The target was the RNA polymerase subunit sigma-24 from Planctomycetota. Its binding site was a broad, mostly helical surface on which nonpolar patches lay among charged side chains.

Target sequence: MQPDGNSAAKFEYSALVRSLGPGLTLLARQWCDAPEDVVQEAFLKLFHQTPFPENPRAWLFKVVRRDALNASRAQSRRKKREQISRGERVNWFCDSIEESLDGELVTRALKSQPGPIREILVLRLWNELSFDEIAELAGISPRTASRRYQSGLQAIRSQLNIKLEEFTRG

The starting design, a 64-residue minibinder with two helices facing the site: REEELKRISDDAKEEFEEALDEFFKVINEGDLEAYPEAKKEFNDAMEKYGMALFAYKIYKDLNQ

Computed backbone of the complex, before any changes:
Amino acid sequence: MQPDGNSAAKFEYSALVRSLGPGLTLLARQWCDAPEDVVQEAFLKLFHQTPFPENPRAWLFKVVRRDALNASRAQSRRKKREQISRGERVNWFCDSIEESLDGELVTRALKSQPGPIREILVLRLWNELSFDEIAELAGISPRTASRRYQSGLQAIRSQLNIKLEEFTRG
Amino acid sequence: REEELKRISDDAKEEFEEALDEFFKVINEGDLEAYPEAKKEFNDAMEKYGMALFAYKIYKDLNQ
Repeated sequence: MQPDGNSAAKFEYSALVRSLGPGLTLLARQWCDAPEDVVQEAFLKLFHQTPFPENPRAWLFKVVRRDALNASRAQSRRKKREQISRGERVNWFCDSIEESLDGELVTRALKSQPGPIREILVLRLWNELSFDEIAELAGISPRTASRRYQSGLQAIRSQLNIKLEEFTRG
Repeated sequence: REEELKRISDDAKEEFEEALDEFFKVINEGDLEAYPEAKKEFNDAMEKYGMALFAYKIYKDLNQ
């Protein structure tokens, strides 16, 4: 972080981290095991951009997605060469969420979805991107983005309804 | 349930904003001794909030 840059850019950087950081981290998590590193590096790259992007939100989504996918591919190649058979489960859940039955069920249902589906859900729900924006970012059609979104929600809804019914039976 | 997830998300948001403010304070002051812990708390709080809010939004959207 450059300490004596434009003070307006410094305030804008902090505001962007506040508003976008959590959603960007969740997006990166859909692809890689260390999303914080990907997101932190993306913000550092943004801060060093000259000129500063006119649309830093779109820029950050593009960079974070790209770098998370690159990290995912590197991780897959490493696992294949090292013959790591255990898929180490990344802990998506903080203690307070895991203490909530509904939070645990939602997290498990999310983890059961393919990465491309989880990505669409995060982009649409958390980051409120339109299907056109998602389509451009992910290199798919808006119809495909919408279809993946609805399919993912329905699959999660089915899992949650089944688990909630099983839990509430005495 | 929706109310419980919202409360968890709101609590995580407050924790994240406090950790963010502390992290940027540490950066602005150049406090190298505090930096590693402040960075860790910030990253942990950021992911916790992101996941908590996402869980709430999924549950809320599924109930429409």

All structures and outcomes described here were computed, and no measurement of affinity supports them. Each mutant was made from the best design so far and ranked against it, with substitutions always in the binder.

Tyr49Arg replaced a tyrosine on the second helix that lay against target Pro22 and Trp126. The substitution was predicted to be harmful, and the mutant could not be placed on the target with confidence. Proline and tryptophan both pair well with an aromatic ring, for which a flexible, charged arginine was probably a poor substitute.

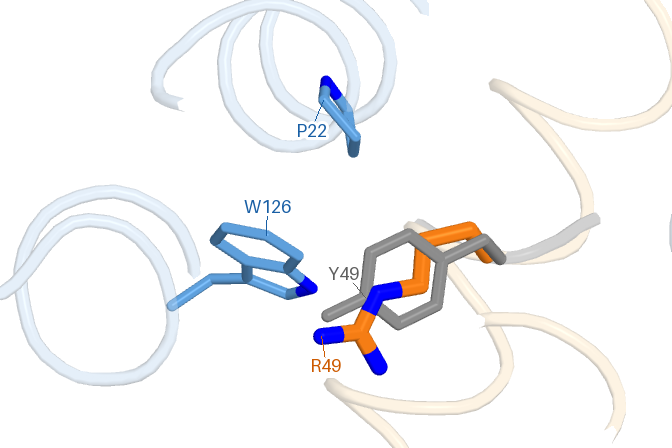
Tyr49Arg beside target Pro22 and Trp126, with the old side chain in gray, the new one in orange and target residues in blue. Only one of the repeated predictions is pictured each time, with dashes for its possible hydrogen bonds; a bond that most other predictions lack is treated as absent in the text.

Phe16Ile/Asn28Phe altered the first helix, where Phe16 rested on target Arg18 and Pro22 and Asn28 formed a hydrogen bond with target Lys10. Predicted affinity decreased sharply, and no reliable bound arrangement emerged. Loss of the ring, loss of the hydrogen bond or the added bulk at position 28 could each have contributed.

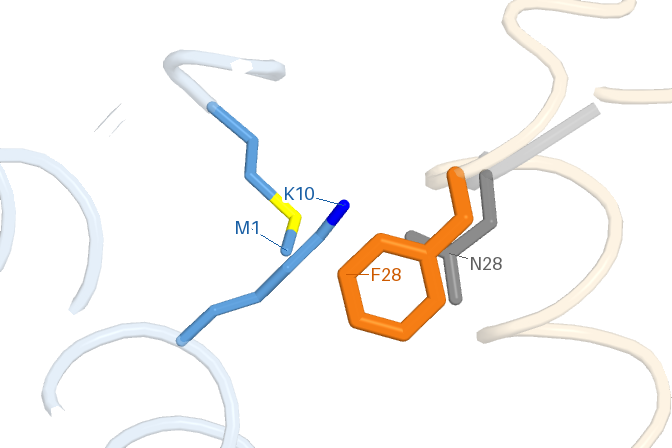
Asn28Phe, overlaid on the earlier design's pose, near target Met1 and Lys10.

Phe54Arg changed a second-helix residue surrounded by target Leu26, Leu110, Leu121, Val122, Leu125 and Trp126. This mutant ranked far worse. Its modelled complex was too uncertain to interpret, but burying a charge in so nonpolar a pocket would be expected to carry a heavy cost.

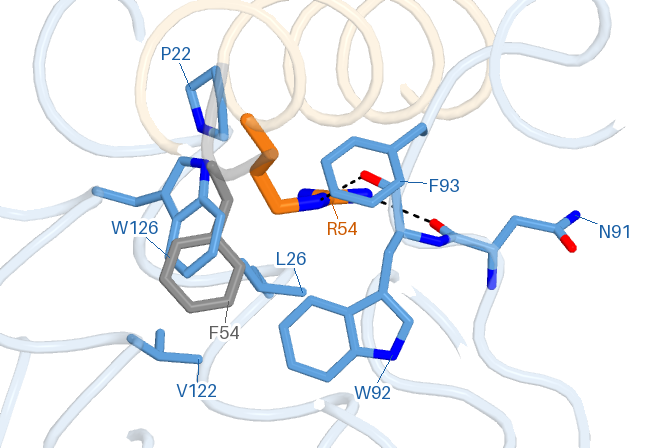
Phe54Arg among target residues including Leu26, Val122 and Trp126.

Met51Ile put a branched side chain in place of a second-helix methionine that touched target Trp92 and Phe93. It was predicted to be harmless, but offered no gain and was not kept. Isoleucine met target Trp92 and Ile97, apparently trading one nonpolar contact for another.

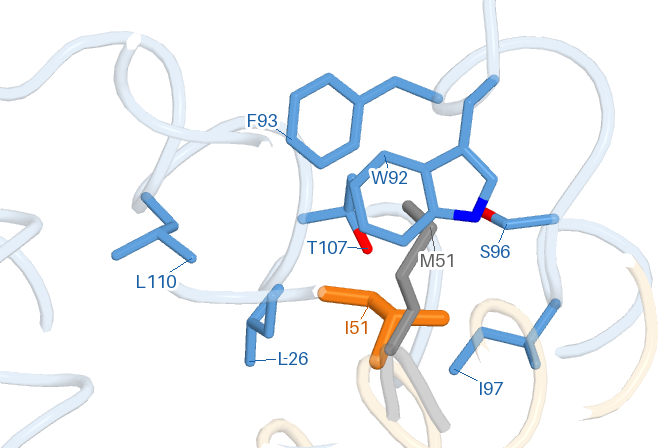
Met51Ile with nearby target residues, including Trp92, Phe93 and Ile97.

Met51Thr tested a smaller, polar residue against the same target aromatic pair. The ranking again hardly moved. Threonine only grazed target Leu26, which suggested that the methionine's contacts had contributed little.

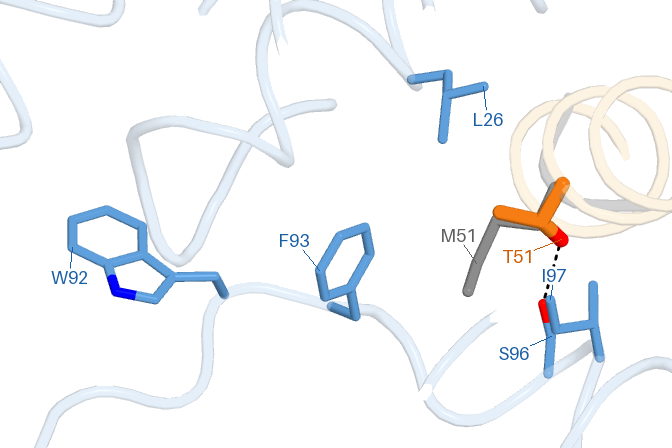
Met51Thr near target Leu26, Trp92 and Phe93.

Phe24Met exchanged a first-helix ring that sat against target Tyr13 and Ser14. Predicted affinity increased greatly, and this mutant became the best design so far. Methionine kept both neighbors and also reached target Lys10, while binder Phe16 gained contact with target Val17. A flexible nonpolar chain may have followed the target helix more closely than the rigid ring could.

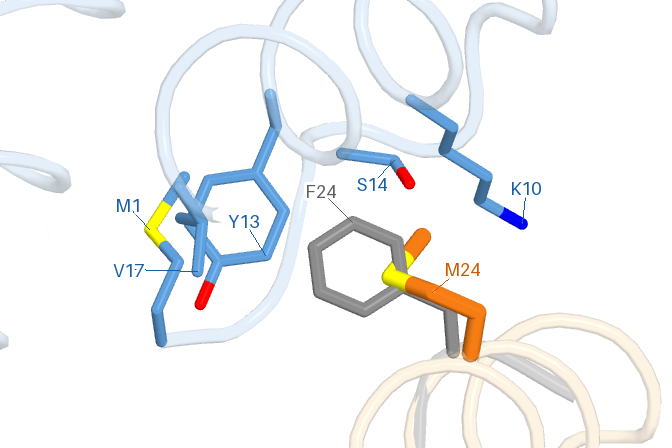
Phe24Met facing target Lys10, Tyr13, Ser14 and Val17.

Asp61Ala removed a carboxylate near the end of the second helix, which in that design only brushed target Leu153 and Arg157. The substitution was predicted to strengthen binding and was carried forward. Alanine settled against target Leu125 and Leu153. Binder Lys57 and Ile58 gained packing with target Leu125 and Leu121, respectively, although binder Ala55 left target Val106. This leucine-rich surface probably favored a methyl group over a charge that had to shed water.

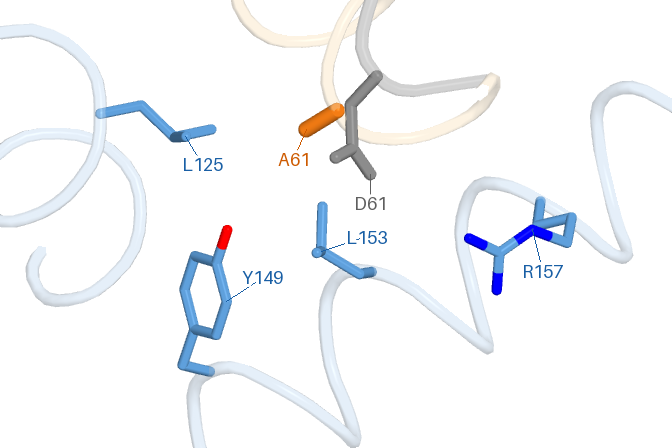
Asp61Ala beside target Leu125, Tyr149, Leu153 and Arg157.

Phe16Leu replaced the ring that now spanned target Val17, Arg18 and Pro22. It was predicted to weaken binding severely. Leucine barely reached Pro22, and contacts shifted as far away as binder Ile58 and Leu62, which lost target Leu121 and Ile156. New contacts elsewhere did not compensate. Nonpolar character alone seemed insufficient at position 16, in keeping with the earlier mutant carrying isoleucine there.

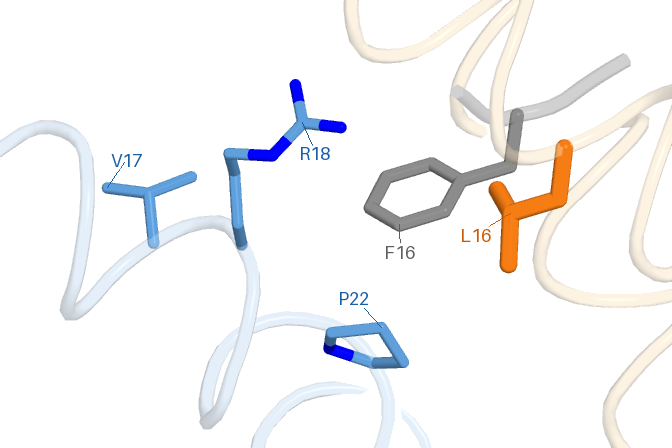
Phe16Leu with target Val17, Arg18 and Pro22.

Lys48Arg swapped one positive side chain for another where the second helix met target Cys94. Predicted affinity was essentially unchanged, and lysine stayed. Arginine made the same contact, so the shape of the charged tip appeared to matter little.

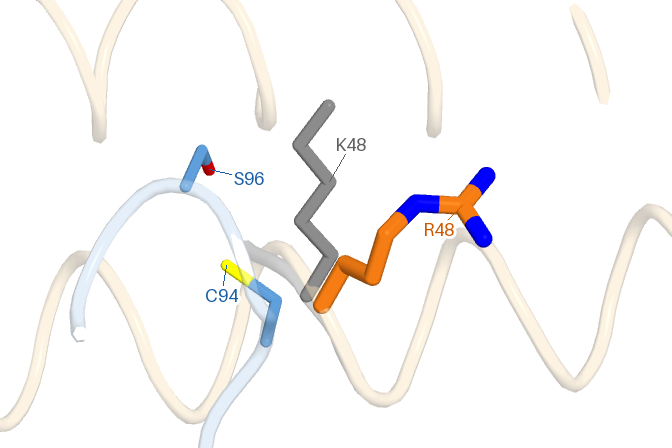
Lys48Arg next to target Cys94 and Ser96.

Leu5Lys/Ala61Asp introduced charges at a first-helix leucine lying on target Asp102 and at the alanine adjoining target Leu125 and Leu153. The pair ranked far worse. Lys5 formed a salt bridge with Asp102, but binder Arg1 lost its own. Asp61 gave up the leucine contacts for a hydrogen bond to target Tyr149, and nearby packing loosened. The earlier result at position 61 implicated aspartate, though Lys5 may have added to the loss.

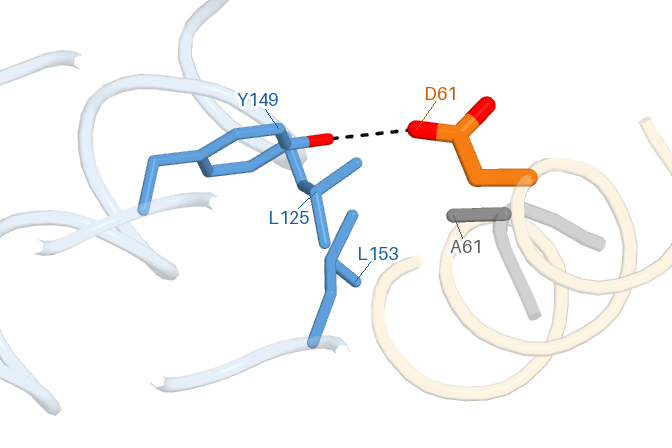
Ala61Asp with target Leu125, Tyr149 and Leu153.

Ala55Val/Leu62Ile changed two nonpolar residues of the second helix. Ala55 touched target Ile97, while Leu62 lay against target Leu153, Ile156 and Arg157. The combination was predicted to be helpful, and both substitutions were kept. Val55 engaged target Val106, and Ile62 added target Leu160 while preserving the leucine's contacts, including a backbone hydrogen bond to Arg157. Fuller packing was a plausible cause, but neither substitution was tested alone.

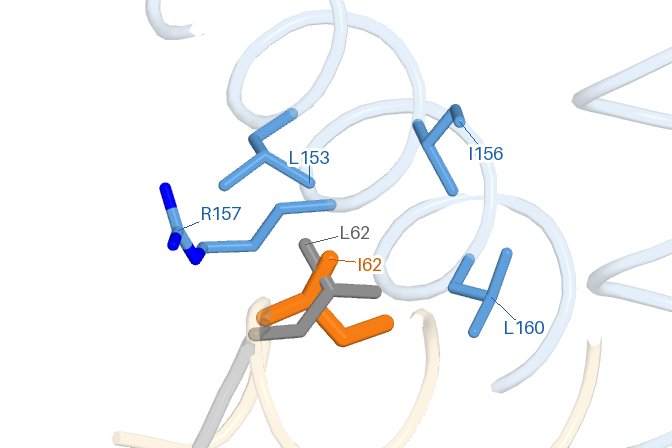
Leu62Ile against target Leu153, Ile156, Arg157 and Leu160.

Ile27Lys placed a positive charge where the first helix leaned on target Lys10. The mutant ranked about the same and was set aside. Lys27 only skimmed target Tyr13, and binder Met24 also lost Lys10, while binder Ala52 picked up target Ile97. Packing against Lys10 thus appeared dispensable.

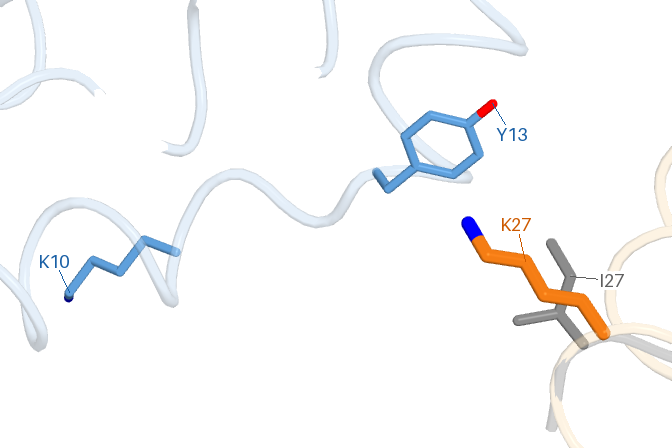
Ile27Lys near target Lys10 and Tyr13.

Asn28Glu/Ile62Phe replaced an asparagine now barely in reach of target Lys10 and the isoleucine resting on target Leu153, Ile156, Arg157 and Leu160. Predicted affinity decreased. Glu28 made equally slight contact, and Phe62 retained the same partners, but binder Ala61 lost target Leu125. The larger ring may have displaced its neighbor, although an effect of the glutamate could not be excluded.

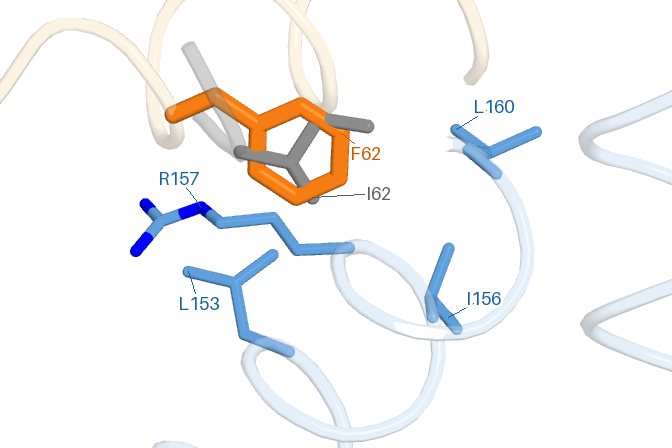
Ile62Phe among target Leu153, Ile156, Arg157 and Leu160.

Met24Gln/Glu47Tyr involved both helices. Met24 covered target Lys10, Tyr13 and Ser14, whereas Glu47 touched target Thr25 and formed a salt bridge with target Arg29, close to the like charge of target Glu36. Together the substitutions were predicted to be harmful. Tyr47 lay against target Arg29, Trp92, Phe93 and Cys94 and hydrogen bonded to the target backbone. Gln24, however, held only a hydrogen bond to Ser14, and binder Leu20 lost target Val17. Lost packing on the first helix may have outweighed the tyrosine's new contacts.

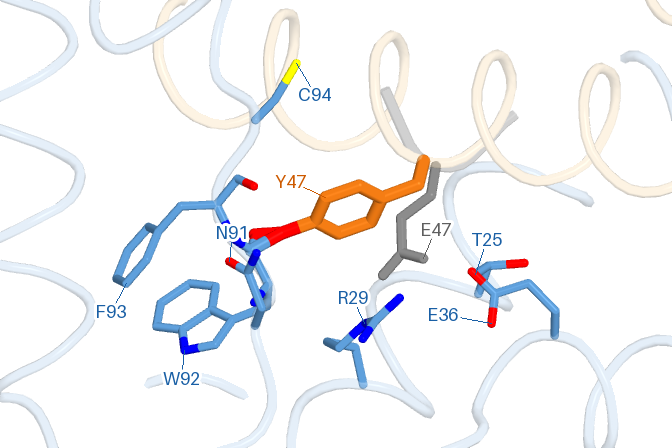
Glu47Tyr with target residues including Arg29, Trp92, Phe93 and Cys94.

Tyr35Ile/Met51Trp altered a second-helix tyrosine that grazed target Gln40 and the methionine then touching target Phe93. The pair was predicted to be neutral and was not adopted. Ile35 had no stable partner, while Trp51 reached target Leu26, Trp92 and Leu110. Position 51 seemed to accept large and small side chains alike.

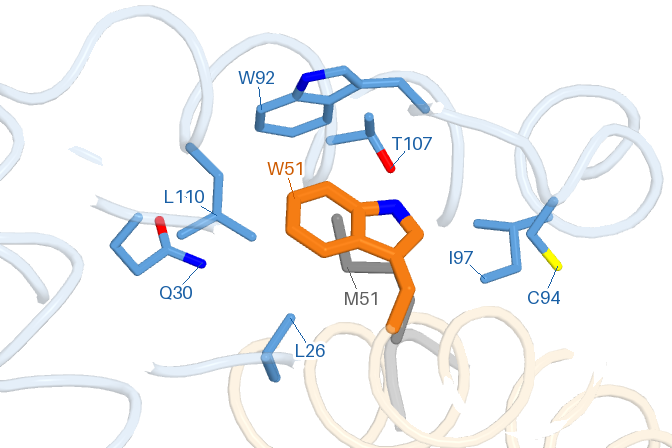
Met51Trp near target Leu26, Trp92, Ile97 and Leu110.

Asn28Asp put a negative charge at the asparagine that lightly touched target Lys10. Predicted affinity held steady, so asparagine remained. Aspartate did form a salt bridge with the lysine, but water probably competed well for both charges, leaving little net benefit.

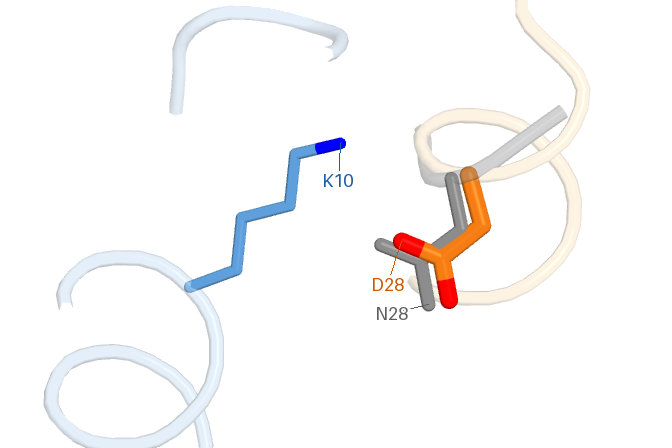
Asn28Asp opposite target Lys10.

Met46Glu replaced a second-helix methionine lying over target Gly21 and Pro22. It was predicted to be harmless, with no advantage to carry forward. Glutamate preserved that packing and added a hydrogen bond to target Thr25, which binder Glu47 ceased to touch. Its methylene groups may have supplied much of what methionine had offered.

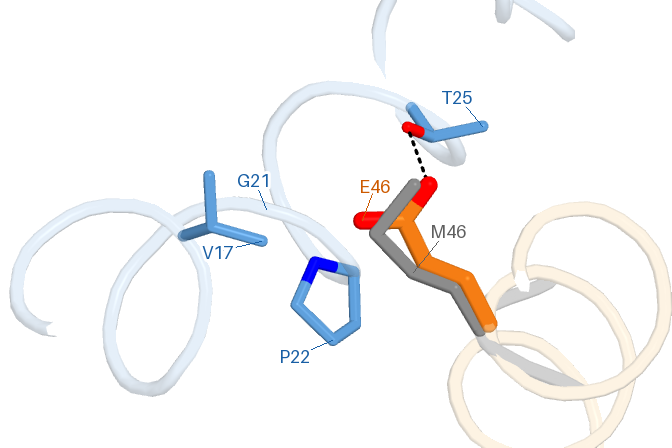
Met46Glu with target Val17, Gly21, Pro22 and Thr25.

Glu47Ile removed the carboxylate that paired with target Arg29 beside target Thr25 and Glu36. The ranking scarcely changed, and glutamate was retained. Isoleucine made only glancing contacts. Losing the attraction to Arg29 may have been balanced by relief of the repulsion from Glu36.

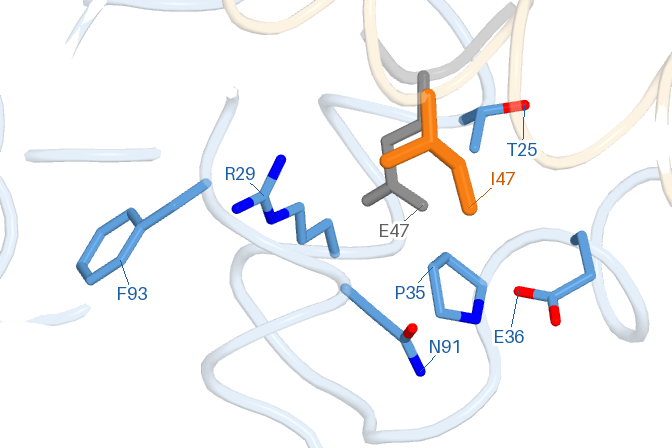
Glu47Ile near target Thr25, Arg29, Glu36 and Asn91.

Lys39Leu exchanged a second-helix lysine that donated a hydrogen bond to target Gln40. Binding was predicted neither to strengthen nor to weaken, and the substitution was dropped. Leucine hardly met the glutamine, suggesting that the hydrogen bond had been worth little.

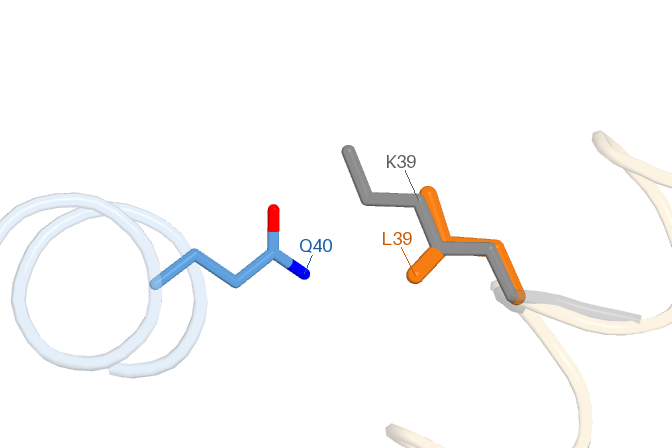
Lys39Leu beside target Gln40.

The best design overall was Phe24Met/Ala55Val/Asp61Ala/Leu62Ile. It ranked far better than the starting design, and its interface was predicted with confidence.

Final sequence: REEELKRISDDAKEEFEEALDEFMKVINEGDLEAYPEAKKEFNDAMEKYGMALFVYKIYKAINQ

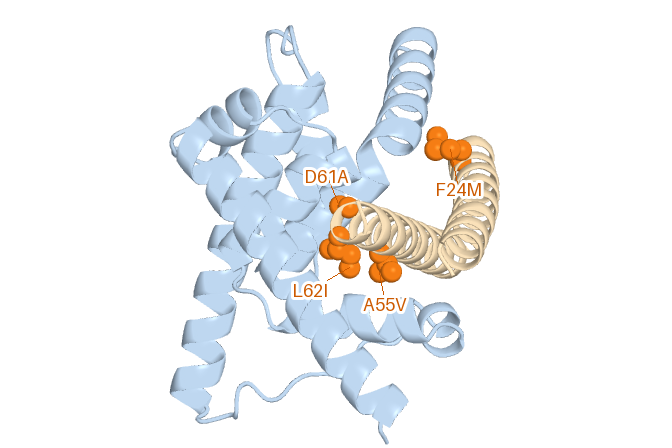
The whole final complex, with the target in pale blue, the binder in pale orange and side chains that differ from the start as orange spheres.

For this target, the predictions favored a binder with closely fitted nonpolar side chains on both helices. On the first helix they favored phenylalanine at position 16, against target Arg18 and Pro22, and flexible methionine at 24, along target Tyr13 and Ser14. On the second they favored tyrosine at 49, against target Pro22 and Trp126, and phenylalanine at 54, in the pocket around target Val122 and Leu125. Alanine was preferred at 61, and valine at 55 together with isoleucine at 62. Binder Ile58 packed in the same region but was never varied.

The predictions argued against arginine at binder positions 49 and 54, aspartate at 61 and a smaller aliphatic residue at 16. Glutamine at 24 and phenylalanine at 62 were also suspect, though tested only in double mutants. Positions 27, 39, 46, 47, 48 and 51 tolerated single substitutions without gain, as did 28 with aspartate. Added salt bridges and hydrogen bonds brought no predicted improvement, and every mutant that ranked better had changed the fit of nonpolar side chains.